Scientist: Which surface of the target does this binder cover?

Colleague: The target is a VOC domain-containing protein, and the binder, a nanobody, covers a group of strands bearing acidic side chains, along with a loop and a helix that present valines. All structures here are computed, and each edit's effect is inferred from the predicted interface rather than measured.

Scientist: The target sequence is: MTSRFTELTIDCHDPERLAAFWCQVLDFKVIDRSEGKVEIGSWVPTVEDVRARQMPPTLLFVQVPEGKTVKNRLHLDVSPIDGSTEDEVTRLLGLGATKTDVGQGSDRNWVVMADPEGNEFDVLRTLAPQT

The starting nanobody is: EVQLVESGGGLVQPGGSLRLSCAASGGNIDIRIMGWFRQAPGKEREFVAAIDWKDGSTAYADSVKGRFTISADNSKNTAYLQMNSLKPEDTAVYYCAKISGSHPSDWGQGTLVTVSS

Predicted complex (target, then binder):
Amino acid sequence: MTSRFTELTIDCHDPERLAAFWCQVLDFKVIDRSEGKVEIGSWVPTVEDVRARQMPPTLLFVQVPEGKTVKNRLHLDVSPIDGSTEDEVTRLLGLGATKTDVGQGSDRNWVVMADPEGNEFDVLRTLAPQT
Amino acid sequence: EVQLVESGGGLVQPGGSLRLSCAASGGNIDIRIMGWFRQAPGKEREFVAAIDWKDGSTAYADSVKGRFTISADNSKNTAYLQMNSLKPEDTAVYYCAKISGSHPSDWGQGTLVTVSS
């Protein structure tokens, strides 16, 4: 017996704003909307996906009244596919992310950022070159 | 927020037919994929059929292929399950569900189908 990692839920104040940001970060699409919820994924759902045992997970943004008061204990890590980490950081700043200092020091191999609602995430080094 | 209501269940003899309906309502109805599931007494809920309301594509469980047909009427926000050549093993509560991504997110209350001689 096993489970599928179906979706990661991100509580937020403005699901449409956060979904739009993360679609541009990840090249994802909005795949579902309901009241107070926006779901994004790397793929367009098909009828066969209903039966799939394993699928790439989606992100679900859910409107909640609570604000963020402390550092998140879970965060996304993203890898630039082909530009440098610095190029990606510059792009993400232009999309509304900020650089953040949560005590990580200055000599790390990754850059800590926050999304437009302050959720921390890491920008890692670019994926390994193709052989 | 999406409300789903099934109808059309009942008692039918083996070999008979029934047509189930699933009417969707609520605020902004933005449904792409609807599915039918069923749960027999003492068993887990199982997939029956799904339809993509945008392009009309369908999928069926192997146990119902060739006997059941799923369809949709977007003007009425309603999905249908035509069940032909019914067998006693088709006896179950039938549920419709909105599919969010790759999983059911909203469920109806179910309609009972009994197939008995």
């Amino acid at each position: 017996m096993t489970s599928r990692f179906t979706e990661l839920t991100i509580d937020c104040h403005d699901p449409e704003r956060l979904a739009a940001f993360w679609c541009q970060v990840l090249d994802f699409k909005v795949i579902d909307r309901s009241e107070g919820k926006v779901e994004i994924g790397s793929w367009v759902p098909t009828v066969e996906d209903v039966r799939a045992r394993q699928m790439p997970p989606t992100l679900l943004f859910v409107q909640v009244p609570e604000g963020k008061t402390v550092k998140n204990r879970l965060h996304l890590d993203v890898s630039p596919i082909d530009g440098s980490t610095e190029d990606e950081v510059t792009r993400l700043l232009g999309l509304g992310a900020t650089k953040t200092d949560v005590g990580q020091g200055s000599d790390r191999n990754w850059v800590v950022m926050a999304d437009p609602e302050g959720n921390e995430f890491d920008v890692l080094r670019t994926l390994a070159p193709q052989t | 927020e999406v409300q789903l209501v099934e109808s059309g269940g009942g008692l039918v003899q083996p070999g008979g037919s029934l047509r189930l309906s699933c009417a969707a309502s609520g605020g902004n109805i933005d449904i792409r994929i609807m599915g039918w599931f069923r749960q027999a007494p003492g068993k887990e809920r199982e997939f029956v059929a799904a339809i993509d309301w945008k392009d009309g594509s369908t999928a069926y469980a192997d146990s119902v292929k060739g006997r059941f047909t799923i369809s949709a009427d977007n003007s009425k926000n309603t999905a249908y399950l035509q069940m032909n050549s019914l067998k006693p093993e088709d006896t179950a509560v039938y549920y419709c569900a909105k599919i969010s991504g790759s999983h059911p997110s909203d469920w109806g209350q179910g309609t009972l189908v009994t197939v008995s001689s």

Numbering runs sequentially along each chain, with no antibody scheme. Where does the nanobody make contact?

Colleague: Its Ile33 in CDR1, framework Phe47, Ala50 and Ala59 in CDR2, and Ile99 in CDR3 rest against the target's stretch from Pro45 to Arg51. CDR3 also makes polar contacts, including those with target Asp32 and Glu39.

Scientist: Can the first trial, leucine in place of Ser100, be regarded as beneficial for engaging the target?

Colleague: No, it is predicted to be detrimental. The binder's serine hydrogen-bonds to target Asp32 and Glu39, while the variant has no reliable placement. Leucine probably puts hydrophobic bulk against acids it cannot bond with.

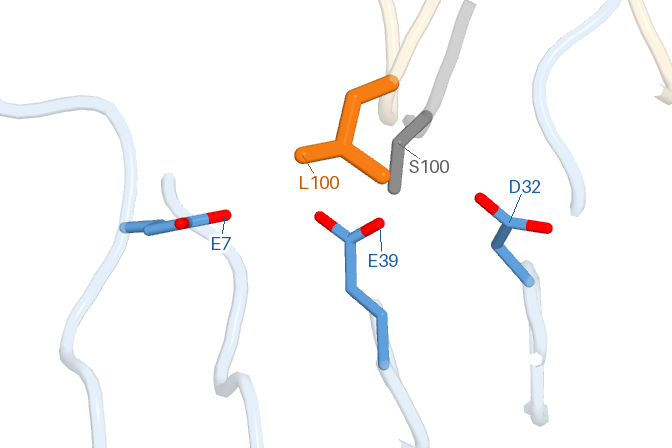
Leucine in place of Ser100 near target Glu7, Asp32 and Glu39, with the old side chain gray, the new one orange and target residues blue. Only one of the repeated predictions is pictured each time, with dashes for its possible hydrogen bonds; the discussion ignores those that don't recur across predictions.

Scientist: Sort serine in place of Arg32, phenylalanine in place of Gly101 and tyrosine in place of Ser102: stronger binder, weaker binder or no change?

Colleague: A far weaker binder, by prediction. The binder's Arg32 and Gly101 only graze the target, but its Ser102 hydrogen-bonds to target Arg4 and lies against Met55. The variant's position is uncertain. Two aromatic rings may crowd CDR3, though no edit is isolated.

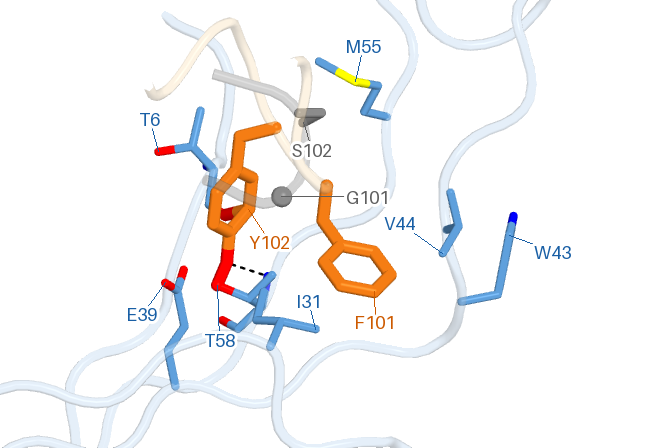
Tyrosine in place of Ser102 and phenylalanine in place of Gly101, near target Ile31, Glu39, Trp43 and Met55.

Scientist: True or false: threonine in place of Asp30, glutamate in place of Ala50 and leucine in place of Ser57 would cost some binding.

Colleague: True, much of the predicted binding is lost, and no dependable arrangement emerges. Of these binder residues, only Ala50 sits firmly against the target, on Val47. A charge beside that hydrophobic side chain is a plausible cause.

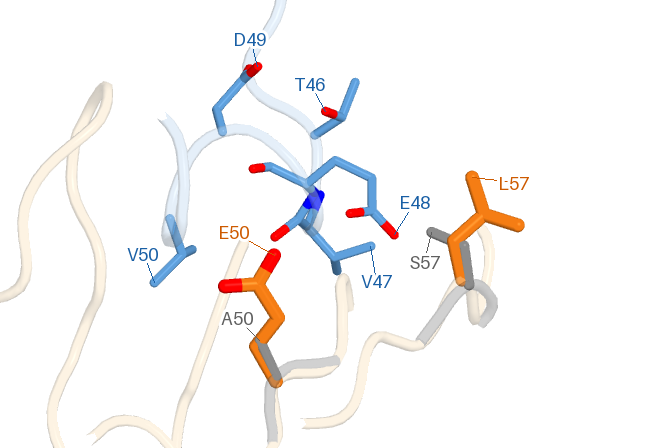
Glutamate in place of Ala50 and leucine in place of Ser57, overlaid on the earlier pose near target Val47 and Glu48.

Scientist: Classify glutamine in place of Lys98 as affinity-enhancing, affinity-reducing or neutral.

Colleague: Sharply affinity-reducing, as modelled. This CDR3 lysine forms a salt bridge with target Asp32, and the glutamine variant cannot be placed reliably. Glutamine is polar but uncharged, which suggests the positive charge matters.

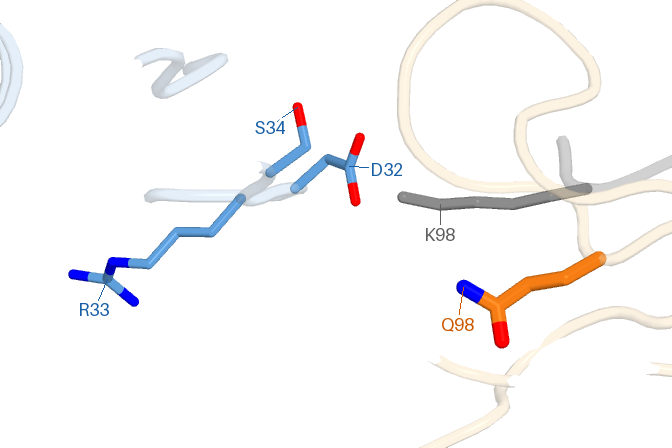
Glutamine in place of Lys98, near target Asp32, Arg33 and Ser34.

Scientist: Can asparagine in place of Asp30, tyrosine in place of Ile33 and leucine in place of Ser57 be considered beneficial?

Colleague: No, they are predicted to be very detrimental. The binder's Ile33 fits against target Pro45, Thr46 and Val47, whereas the variant finds no convincing fit. Tyrosine may be too large there, although the other edits could contribute.

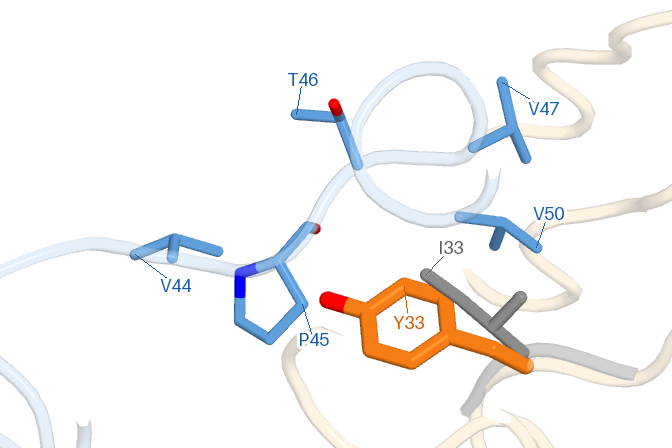
Tyrosine in place of Ile33, overlaid on the earlier pose near target Pro45, Thr46 and Val47.

Scientist: Stronger, weaker or unchanged with threonine in place of Arg32, asparagine in place of Ile33 and arginine in place of Ser100?

Colleague: Far weaker in the prediction, with no trustworthy placement. The edits remove the binder's hydrophobic Ile33 and put a long side chain where its serine meets target Asp32 and Glu39; either could hurt. The starting design remains the running best.

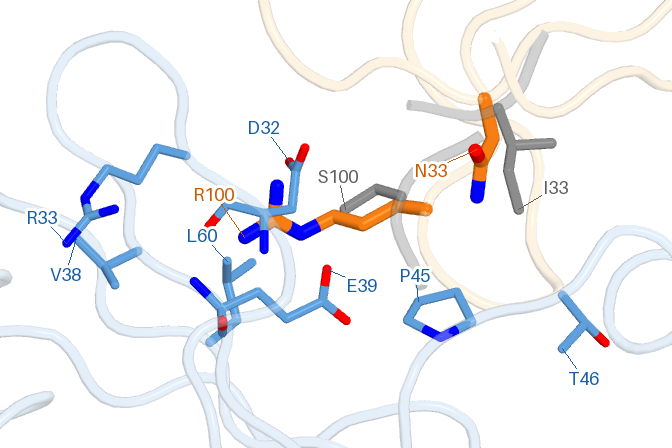
Asparagine in place of Ile33 and arginine in place of Ser100, overlaid on the earlier pose near target Asp32, Glu39 and Pro45.

Scientist: True or false: tryptophan in place of the binder's Thr58 would cost some binding.

Colleague: False; it gains predicted binding and becomes the running best. In CDR2, threonine brushes target Val47 and Glu48, and tryptophan brushes only Val47, so local contacts do not explain the gain. Elsewhere, binder Ser102 gains hydrogen bonds to target Glu7 and Glu39 and contact with the target's own Thr58, perhaps through a shift in seating.

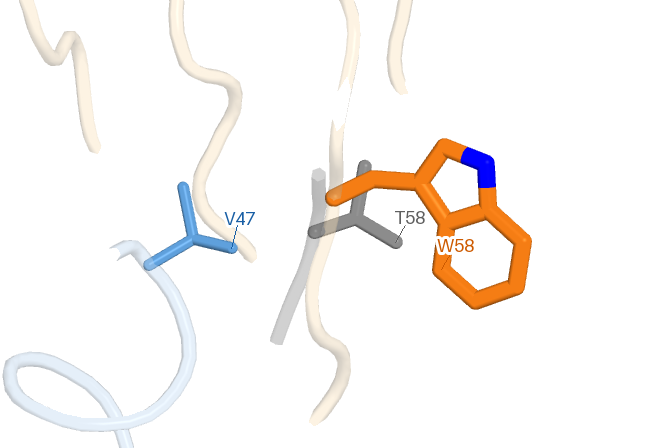
Tryptophan in place of binder Thr58, near target Val47.

Scientist: How would you classify phenylalanine in place of Ile29, glutamate in place of Asp30 and glycine in place of Ser100?

Colleague: Affinity-enhancing, as computed, and all three carry forward. Binder position 29 has no consistent contact either way. Glu30 rests against target Arg33, which the shorter aspartate hardly reaches. Gly100 gives up serine's hydrogen bond to target Glu39 and makes only light contacts. Glycine may let CDR3 settle closer, but the credit belongs to the group.

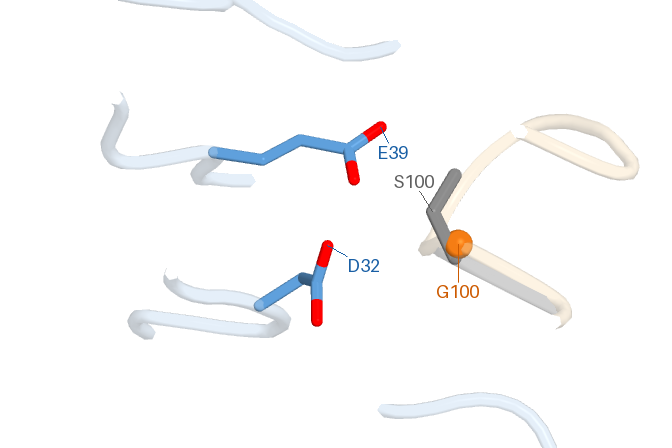
Glycine in place of Ser100, near target Asp32 and Glu39.

Scientist: Can isoleucine in place of Asn28, asparagine in place of Asp52 and lysine in place of His103 be regarded as beneficial?

Colleague: Yes, they are predicted to be beneficial, and they join the running best. The binder's Lys103 trades histidine's contact with target Thr6 for a salt bridge to Glu7. Its position 28 goes from a glancing touch to a backbone-to-backbone hydrogen bond with target Glu35, while position 52 still just skims target Val47. Adding a positive charge and removing a negative one plausibly suits this acidic surface.

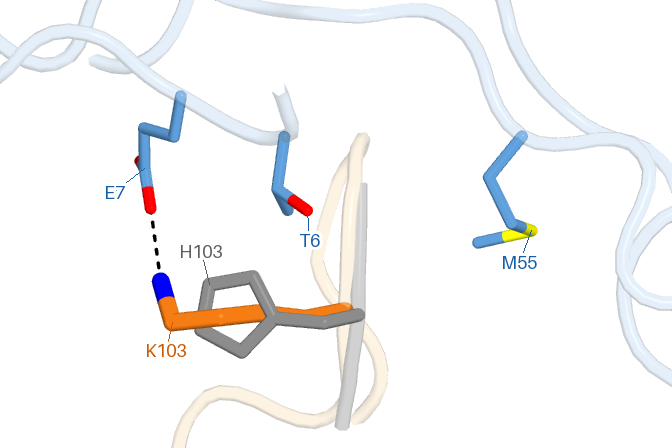
Lysine in place of His103, near target Thr6, Glu7 and Met55.

Scientist: Sort glutamine in place of Phe29, asparagine in place of Ile33 and histidine in place of Lys103: stronger, weaker or unchanged?

Colleague: Much weaker, as modelled. The binder's Asn33 hydrogen-bonds to the backbone of target Pro45 but loses isoleucine's packing against Thr46, Val47 and Val50. Its His103 loses the salt bridge to target Glu7, and Gln29 makes no lasting contact. Binder Ile28 and Arg32 also lose hydrogen bonds to the target's backbone, though Lys98 gains one. The new bonds apparently cannot offset the losses.

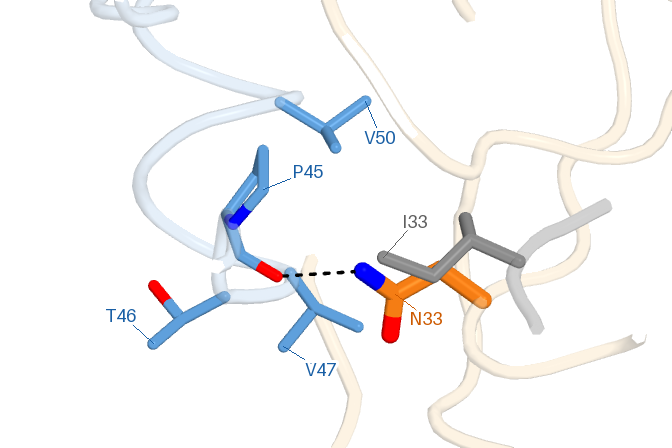
Asparagine in place of Ile33, near target Pro45, Thr46, Val47 and Val50.

Scientist: True or false: threonine in place of Ile28, arginine in place of Gly100 and threonine in place of Gly101 would cost binding.

Colleague: True, and the predicted loss is large. The binder's Ile28 and Gly101 bond through their backbones to target Glu35 and Glu39 respectively; the variant has no dependable placement. Arginine might seem suited to the nearby acids, but this stretch of CDR3 probably lacks room.

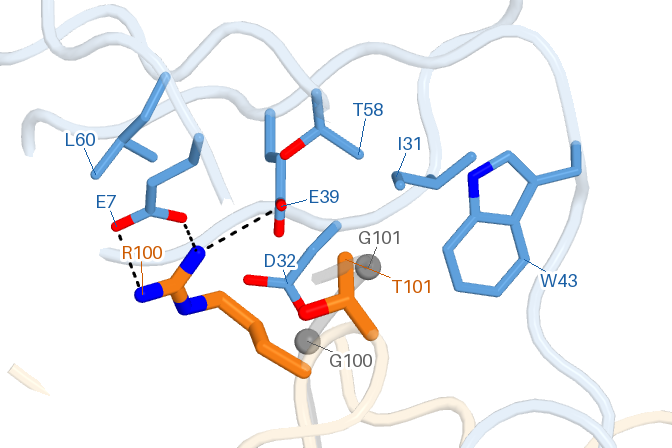
Threonine in place of Gly101 and arginine in place of Gly100, near target Ile31, Asp32 and Glu39.

Scientist: Classify lysine in place of Ile28, threonine in place of Trp58 and alanine in place of Gly101.

Colleague: Strongly affinity-reducing, by prediction. The binder's Lys28 loses the backbone bond to target Glu35, and its position 58 still only grazes target Val47. Its Ala101 meets target Ile31 and keeps the bond to Glu39. However, binder Ser102 loses its own backbone bond to that glutamate, and binder Ile33 loses packing against target Val50, suggesting a wider disturbance.

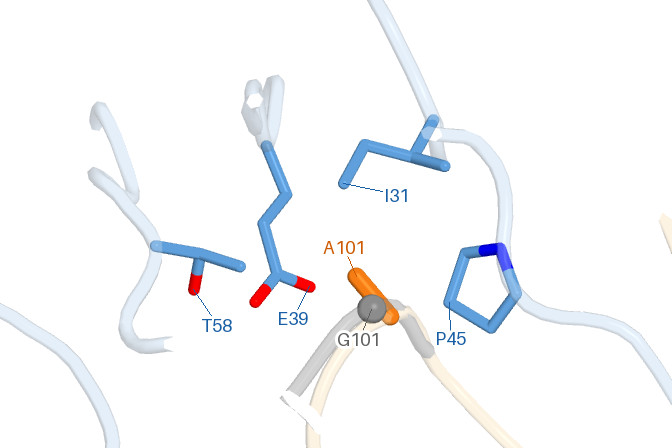
Alanine in place of Gly101, near target Ile31, Glu39, Pro45 and Thr58.

Scientist: Are glycine in place of Ser102, histidine in place of Lys103 and aspartate in place of Ser105 beneficial?

Colleague: No, the computed effect is highly detrimental. The binder's Gly102 loses serine's hydrogen bonds to target Glu39 and Thr58. Its His103 contacts target Thr6 and hydrogen-bonds to Glu7, without the salt bridge. Its Asp105 lies near target Glu7, Asp32 and Glu39, probably adding repulsion that neutral serine avoids.

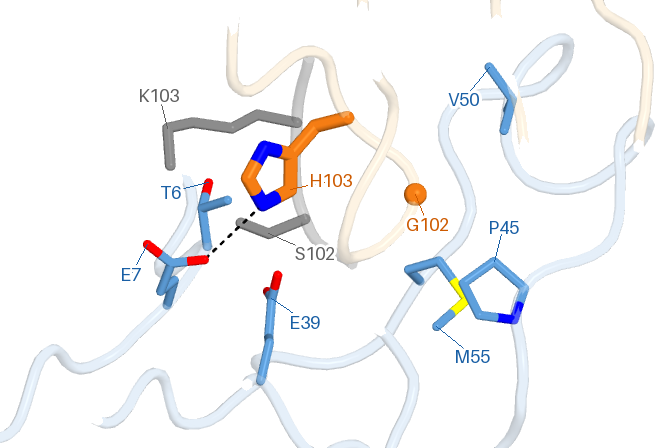
Glycine in place of Ser102 and histidine in place of Lys103, with the old binder overlaid on the new pose near target Thr6, Glu7 and Glu39.

Scientist: Which bin takes lysine in place of Ala50: stronger, weaker or no change?

Colleague: A far weaker predicted binder. The alanine nestles against target Val47, and the lysine variant cannot be positioned with confidence. The earlier variant containing glutamate here also fares badly, so the site probably needs something small and nonpolar.

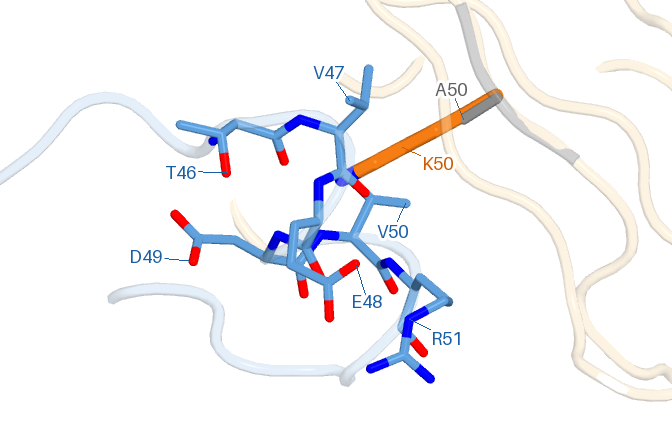
Lysine in place of Ala50, overlaid on the earlier pose near target Val47, Val50 and Arg51.

Scientist: True or false: alanine in place of Gly101, alone, would cost binding.

Colleague: True, predicted binding is lost. Alanine presses against target Ile31 and Glu39, but glycine's backbone bond to Glu39 disappears. Binder Ser102 loses its backbone bond to target Glu39 and its bond to target Thr58, and binder Ile28 loses its bond to target Glu35. Even a methyl group seems to unsettle the loop. The earlier trial containing this edit falls further, suggesting its companion edits add harm.

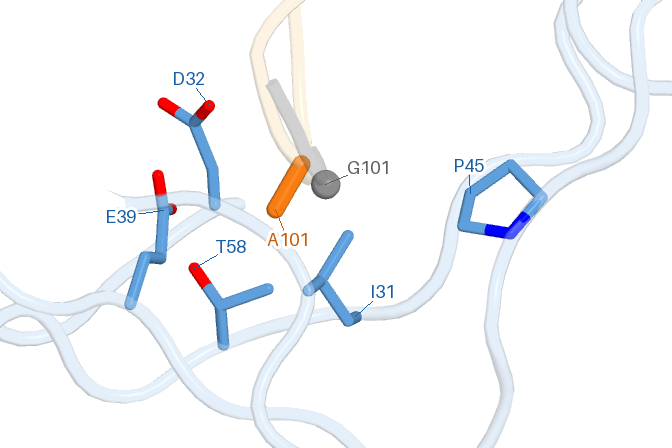
Alanine in place of Gly101, near target Ile31, Asp32 and Glu39.

Scientist: Which design is best overall?

Colleague: The one carrying Ile28, Phe29, Glu30, Asn52, Trp58, Gly100 and Lys103. It is predicted to be far better than the start, with a confidently modelled interface.

Its sequence is: EVQLVESGGGLVQPGGSLRLSCAASGGIFEIRIMGWFRQAPGKEREFVAAINWKDGSWAYADSVKGRFTISADNSKNTAYLQMNSLKPEDTAVYYCAKIGGSKPSDWGQGTLVTVSS

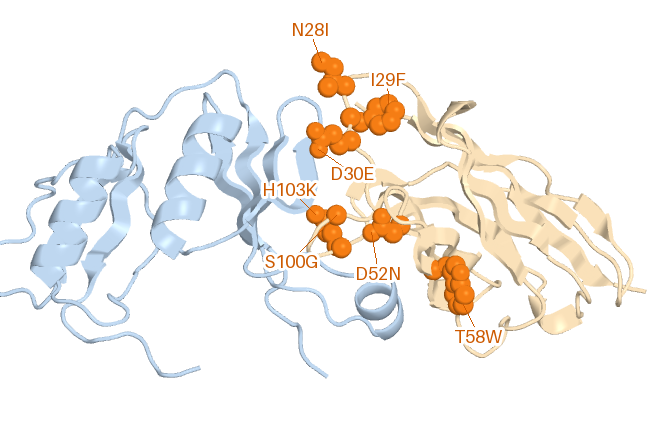
The final complex, with the target pale blue, the binder pale orange and side chains that differ from the start as orange spheres.

Scientist: What does this target want from a binder?

Colleague: The predictions favor nonpolar packing on the helix and matched polar contacts on the strands. The binder's Ile33, Phe47 and Ile99, with small Ala50 and Ala59, cover target Val47 and Val50. Its Lys98 and Lys103 pair with target Asp32 and Glu7. Between those lysines, the favored residues are small: glycines at 100 and 101, and a serine at 102 that hydrogen-bonds to target Glu39 and Thr58. Binder Ile28 and Arg32 add hydrogen bonds to the target's backbone, and tryptophan is favored at binder position 58 for unclear reasons.

On the binder, the predictions argue against losing the charge at 98, putting a long charged residue at 50 or enlarging 101. Bulk at 100 also looks unfavorable, as do, on the weaker evidence of combined edits, a polar or aromatic residue at 33 and an acid at 105 facing the target's own acids.